# Nanobody changes at the helical face of an ATP-cone protein

The nanobody covers a mostly helical surface on an ATP-cone domain-containing protein from the Microgenomates group. Glutamates and other polar residues share this surface with nonpolar isoleucine, valine and alanine side chains and a phenylalanine from an adjoining loop.

Target sequence: MEIQVRKRDGNLEPWSYDKLVAAIGKAGIPVQEAEEIASSVQSWAQQSAVDGNIDSTQIRDKVIEALKSQFPSESRNFETYKKE

Starting nanobody: QVQLVESGGGVVQPGRSLRLSCAASGFRGILLAMGWYRQAPGKQRELVASIKVIEDPTNYADSVKGRFTISRDNSKNTMYLQMNSLKPEDTAVYYCATKVLRRGEYNDYWGQGTQVTVSS

Predicted complex (target, then binder):
Amino acid sequence: MEIQVRKRDGNLEPWSYDKLVAAIGKAGIPVQEAEEIASSVQSWAQQSAVDGNIDSTQIRDKVIEALKSQFPSESRNFETYKKE
Amino acid sequence: QVQLVESGGGVVQPGRSLRLSCAASGFRGILLAMGWYRQAPGKQRELVASIKVIEDPTNYADSVKGRFTISRDNSKNTMYLQMNSLKPEDTAVYYCATKVLRRGEYNDYWGQGTQVTVSS
């Protein structure tokens, strides 16, 4: 159940649910919605990881997809914050 | 105002196919799940197929596995049910349903249903 996140520079860092919740909230999403999105993205990441690794860009894209139709401004904010 | 609009129902012979569509509109919040349920006369409503929007996995009732396929168009909040190899026991009213999270509250929304009848 331990997932590593591969950053764009190739470095690995451990999965952090709290970090993801904070990033979604910083984009303007209320905390309960941010927690639900983060929980669902975590479940998806556990199924999608290869050898325990998942790319940070895959995480970013999944969050953007979840926000795009109903929270377009917040989706753009998140995209900006999570370029790294 | 939330609207779920089903279409594609009808009367077909056994072994034939139908494709149901469900268009969801007017909700605000995070769309968490979409699904198809059915209710035959005298029976309880049962889950046919569902998809978790973010996680992407699908779930099927055992009676339809291998014959029915659920899919959706992420950009339009539209869900489809491809129903192949239809049997008389698939005869039912089919309902589209969604689960939405807004302001910390989970809400379920239902369509009015579309009739599917499979008979000779």

Numbering is sequential along each chain and follows no antibody scheme. Initially, the binder's CDR1 loop reaches target Ile37, Gln70 and Phe71, CDR2 lies against target Ser40 and Lys62, and CDR3 meets target Glu33 and Glu36. None of these nanobodies has been made or assayed, so all structures and outcomes are predictions. Each round modifies the best design so far, called the reference, and is compared with it.

## Round 1: Phe27Ser, Ile30Val and Ile54Thr

Together, these changes are predicted to be very harmful. In the reference, Phe27 rests on target Gln70, Ile30 on target Glu33, Ile37 and Phe71, and Ile54 on target Ile37, Ser40, Val41, Lys62 and Ala66. The variant cannot be placed reliably. Every replacement removes nonpolar surface, which may explain the loss, but none can be singled out.

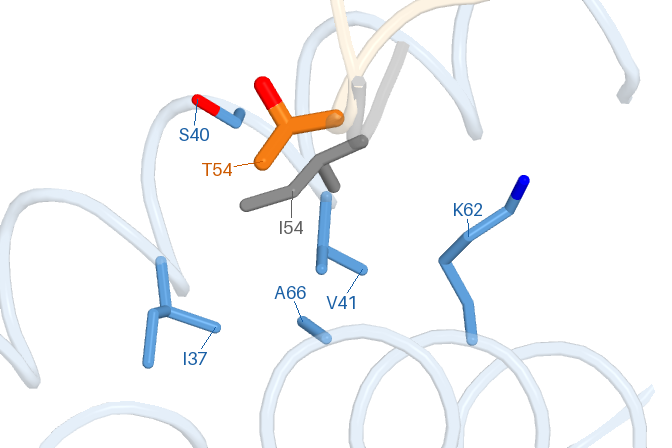
Ile54Thr overlaid on the reference pose, with the old side chain gray, the new one orange, and target Ile37, Ser40, Val41, Lys62 and Ala66 blue. Here and below, any dashes link polar atoms that lie close in one sampled model; the discussion ignores those that don't recur across predictions.

## Round 2: Phe27Arg

On its own, Phe27Arg is predicted to be severely harmful. A flexible, charged side chain replaces the CDR1 ring that lies against target Gln70. No dependable binding arrangement emerges, leaving the cause uncertain.

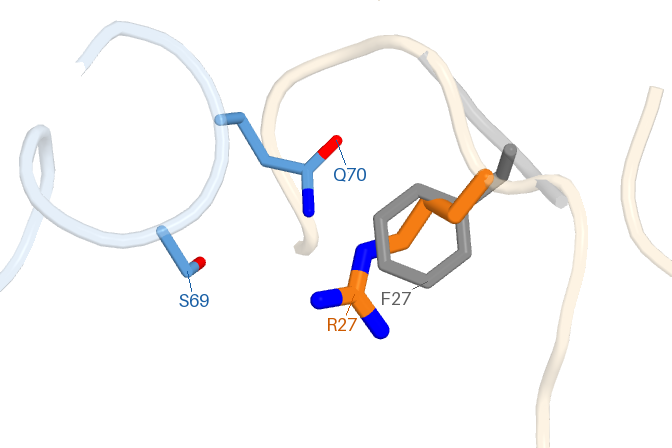
Phe27Arg beside target Ser69 and Gln70.

## Round 3: Phe27Arg, Gly29Trp and Arg103Gln

This combination is predicted to be helpful and becomes the reference. Arg27 only grazes target Gln70 and Pro72, while Trp29 packs against and hydrogen-bonds to Gln70, which the glycine hardly reached. In CDR3, Gln103 keeps the backbone hydrogen bond to target Glu33. The backbones of binder Gly26 and Arg28 gain bonds to target Gln70, and Arg28 settles against target Phe71.

Since Phe27Arg alone is unfavorable, one or both accompanying changes appear to compensate, perhaps by reseating CDR1.

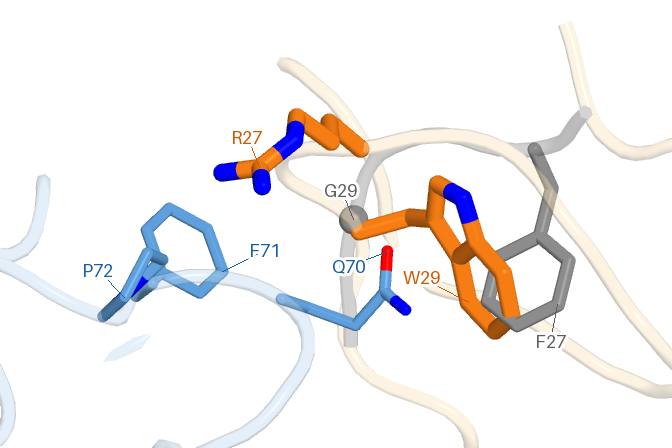
Gly29Trp and Phe27Arg with target Gln70, Phe71 and Pro72.

## Round 4: Ala33Ser

Ala33Ser is predicted to be very harmful. This CDR1 alanine has no lasting contact with the target, and the serine variant has no reliable pose, so contacts offer no explanation. The added hydroxyl might disturb the nanobody's own packing.

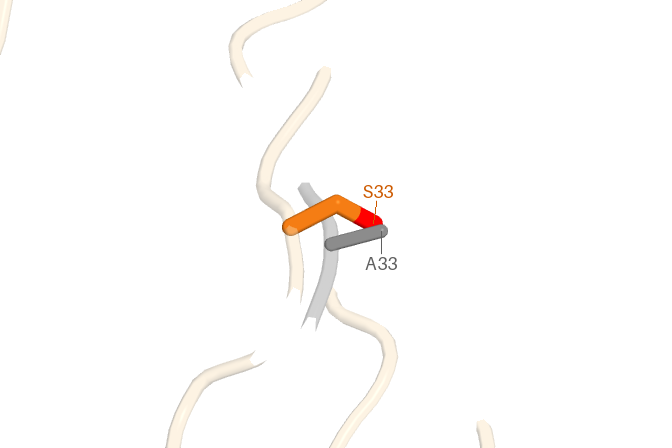
Ala33Ser, with no target residue near enough to be drawn.

## Round 5: Glu55Leu

The prediction for Glu55Leu is strongly harmful. In CDR2, Glu55 touches and hydrogen-bonds to target Ser40, whereas leucine lies against target Ser43 and Trp44. Binder Arg27 gains a bond to the backbone of target Ser69, but binder Ile54 loses its packing on target Ile37 and Lys62 and its backbone bond to Lys62. The glutamate's polar anchor may therefore hold its neighbor in place.

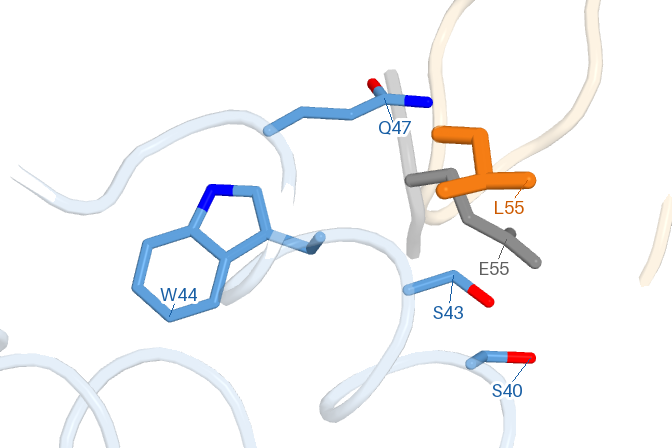
Glu55Leu with target Ser40, Ser43, Trp44 and Gln47.

## Round 6: Ile54Leu

Ile54Leu is predicted to be highly harmful. The isoleucine sits among target Ile37, Val41 and Ala66, while the leucine variant finds no convincing placement. The two side chains are equal in size but branch at different carbons, suggesting that this patch selects for shape as well as hydrophobicity.

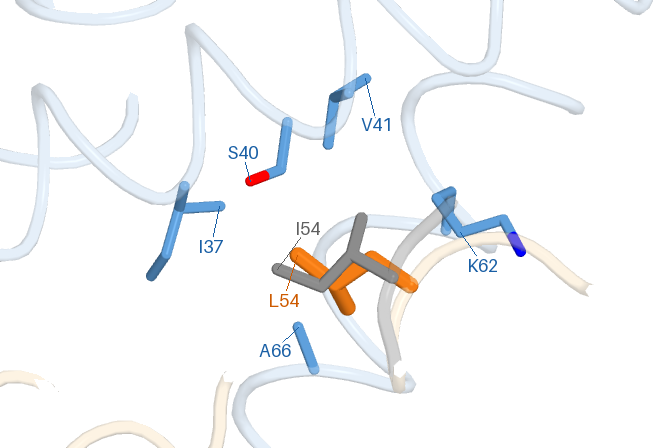
Ile54Leu overlaid on the reference pose, with target Ile37, Ser40, Val41, Lys62 and Ala66.

## Round 7: Ile54Trp

Tryptophan at the same position is also predicted to be very harmful, and the variant's pose is uncertain. Its broad indole ring is probably too large for the space isoleucine fills near target Val41 and Ala66.

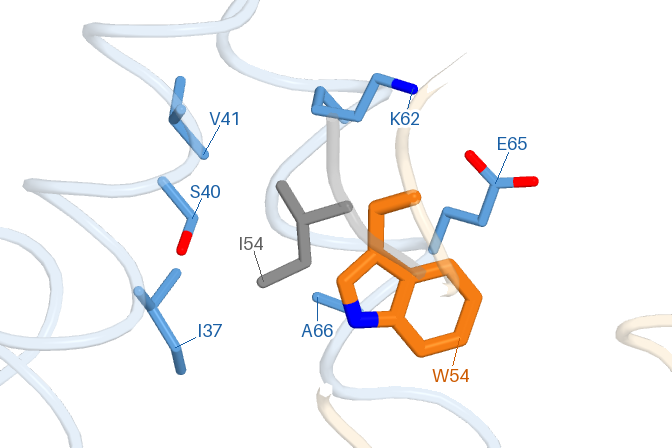
Ile54Trp overlaid on the reference pose, with target Ile37, Ser40, Val41, Lys62, Glu65 and Ala66.

## Round 8: Trp29Ala

Trp29Ala is predicted to be helpful and is carried forward. The tryptophan's packing and hydrogen bond with target Gln70 give way to a light touch on Gln70 and Phe71. These contacts do not explain the gain, although a small residue may let CDR1 settle more easily. The indole is evidently unnecessary for keeping the advantage of round 3.

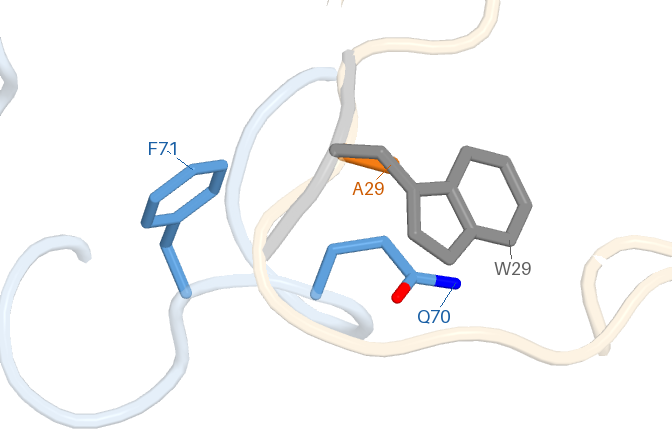
Trp29Ala beside target Gln70 and Phe71.

## Round 9: Gly26Thr, Ile54Trp and Asp56Tyr

As a set, these changes are predicted to be severely harmful. In the reference, the Gly26 backbone bonds to target Gln70, Ile54 fills the nonpolar patch, and Asp56 forms a salt bridge with target Lys62. The variant has no trustworthy pose. Ile54Trp could be sufficient cause, given round 7, so the effects of the other changes remain unknown.

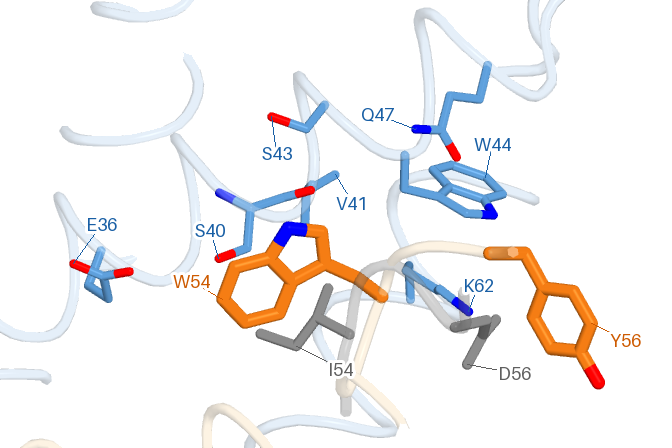
Ile54Trp and Asp56Tyr overlaid on the reference pose, with target residues including Ser40, Val41, Trp44 and Lys62.

## Round 10: Pro57Leu

Predicted to be helpful, Pro57Leu enters the reference. The CDR2 proline makes no steady target contact, and leucine merely brushes target Gln47. Elsewhere, binder framework residue Asn74 gains a hydrogen bond to the backbone of target Glu65, while binder Arg28 loses its backbone-to-backbone bond with target Gln70. With so little direct contact, the benefit may come from releasing proline's constraint on the loop.

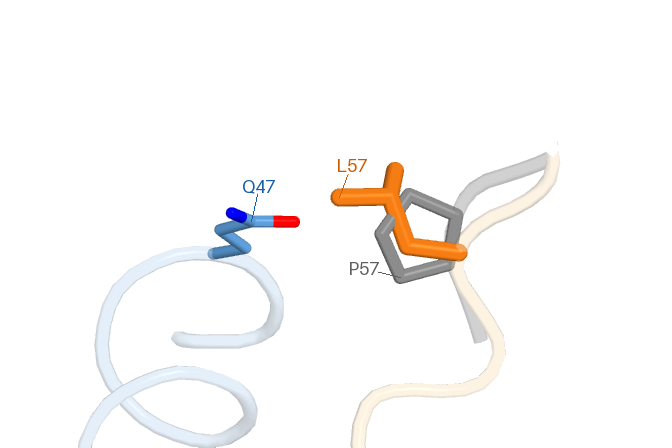
Pro57Leu near target Gln47.

## Round 11: Leu101Asn

Leu101Asn is predicted to be very harmful. The CDR3 leucine lies across target Gln32, Glu33 and Glu36, whereas asparagine offers a hydrogen bond to Glu36. The backbone of binder Glu55 gains a bond to target Gln47, but the bonds from binder Asn74 to target Glu65 and binder Gly104 to target Glu33 disappear. Even polar side chains have nonpolar methylene groups, and covering them seems to matter more here than the new bond.

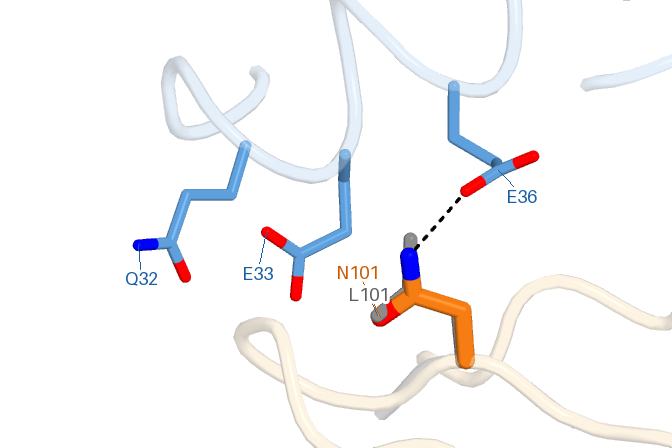
Leu101Asn with target Gln32, Glu33 and Glu36.

## Round 12: Gly104Thr

A harmful effect is predicted for Gly104Thr. Threonine retains the backbone hydrogen bond to target Glu33 and adds one to target Gln32, so the contacts do not account for the decline. A branched residue may strain a CDR3 conformation that glycine adopts easily.

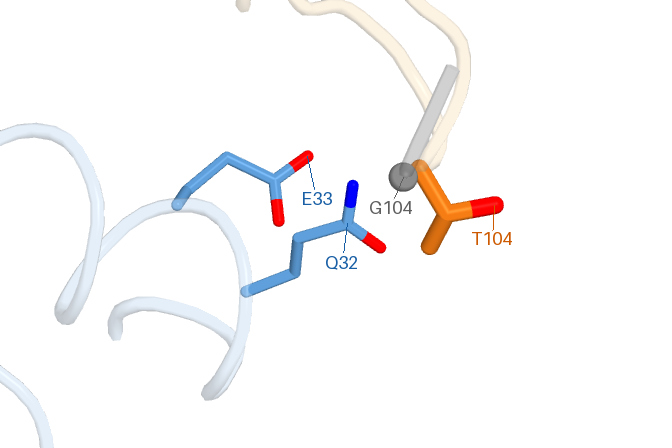
Gly104Thr beside target Gln32 and Glu33.

## Round 13: Gly26Ala

Gly26Ala is predicted to be harmless, with no clear gain, and the reference keeps glycine. Binder positions 26 and 29 lose their backbone bonds to target Gln70, which Ala26 only skims. Meanwhile, binder Arg28 switches to a backbone-to-backbone bond with Gln70, and binder Asn74 rearranges its bond to target Glu65. These shifts appear to roughly balance.

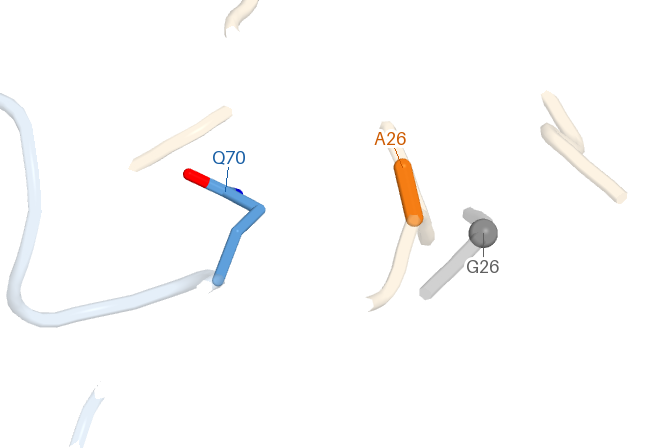
Gly26Ala beside target Gln70.

## Round 14: Leu57Ser

Leu57Ser is predicted to be essentially neutral and is not adopted. Serine gives up leucine's marginal contact with target Gln47. That such different residues perform alike supports the inference that round 10 benefits mainly from removing proline.

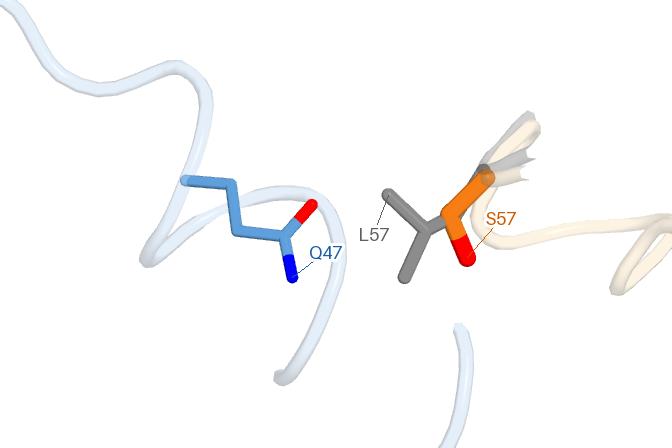
Leu57Ser near target Gln47.

## Round 15: Gly26Arg, Ile30Thr and Leu101Ile

In combination, these changes are predicted to be strongly harmful. Arg26 keeps the backbone bond to target Gln70, and Ile101 covers the same residues as leucine. Thr30 still touches target Ile37 but trades packing on target Glu33 and Phe71 for a hydrogen bond to Glu33. Binder Leu32 also loses its packing on target Glu36, and binder Gly104 its bond to target Glu33. Reduced nonpolar coverage is a plausible cause, though no change is isolated.

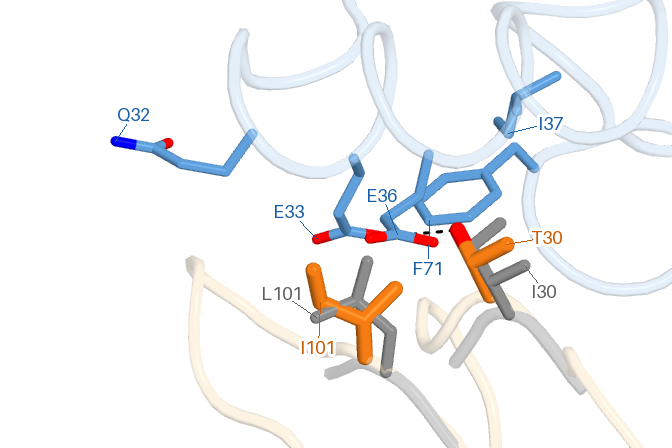
Leu101Ile and Ile30Thr with target Gln32, Glu33, Glu36, Ile37 and Phe71.

## Round 16: Arg28Asn

Arg28Asn is predicted to be harmful. Asparagine still lies against target Phe71 and bonds through its backbone to target Gln70, but it cannot reproduce arginine's salt bridge with target Glu74. The bonds from binder Ala29 to target Gln70 and binder Asn74 to target Glu65 are lost too. Arginine's charge and reach probably help secure CDR1.

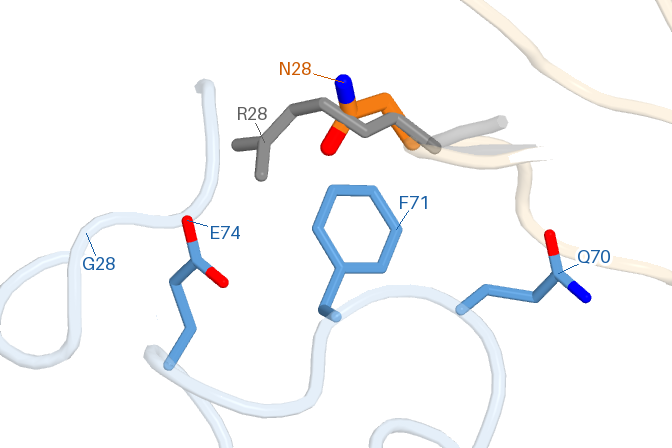
Arg28Asn with target Gly28, Gln70, Phe71 and Glu74.

## The resulting design: Phe27Arg, Gly29Ala, Pro57Leu and Arg103Gln

The reference established in round 10 is the best design overall and is predicted to be far better than the starting nanobody.

Final sequence: QVQLVESGGGVVQPGRSLRLSCAASGRRAILLAMGWYRQAPGKQRELVASIKVIEDLTNYADSVKGRFTISRDNSKNTMYLQMNSLKPEDTAVYYCATKVLRQGEYNDYWGQGTQVTVSS

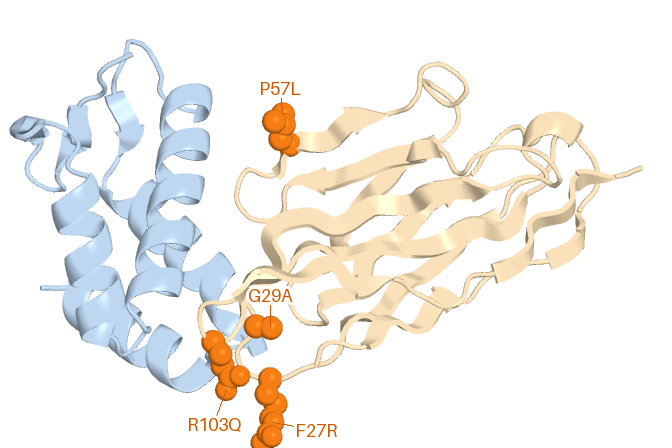
The whole final complex, with the target pale blue, the binder pale orange and side chains that differ from the start as orange spheres.

## What this target wants from a binder

The predictions favor well-fitted aliphatic side chains on the helices: binder Ile54 against target Ile37, Val41 and Ala66, and binder Leu101 across target Gln32, Glu33 and Glu36. Binder Ile30 and Leu32 extend this packing, although neither is varied alone.

Around them, the favored polar anchors are binder Glu55 at target Ser40 and a positively charged Arg28 at target Glu74. Backbone bonds tie CDR1 to target Gln70 and CDR3 to target Glu33. In these loops, alanine is preferred to tryptophan at binder position 29, and glycine to threonine at 104. In CDR2, leucine or serine appears preferable to proline at 57.

The predictions argue against reshaping or enlarging binder Ile54, placing serine at 33, leucine at 55 or asparagine at 28 or 101, and introducing Arg27 alone into the starting design. They also caution against judging a change by an added hydrogen bond, especially when it costs existing packing.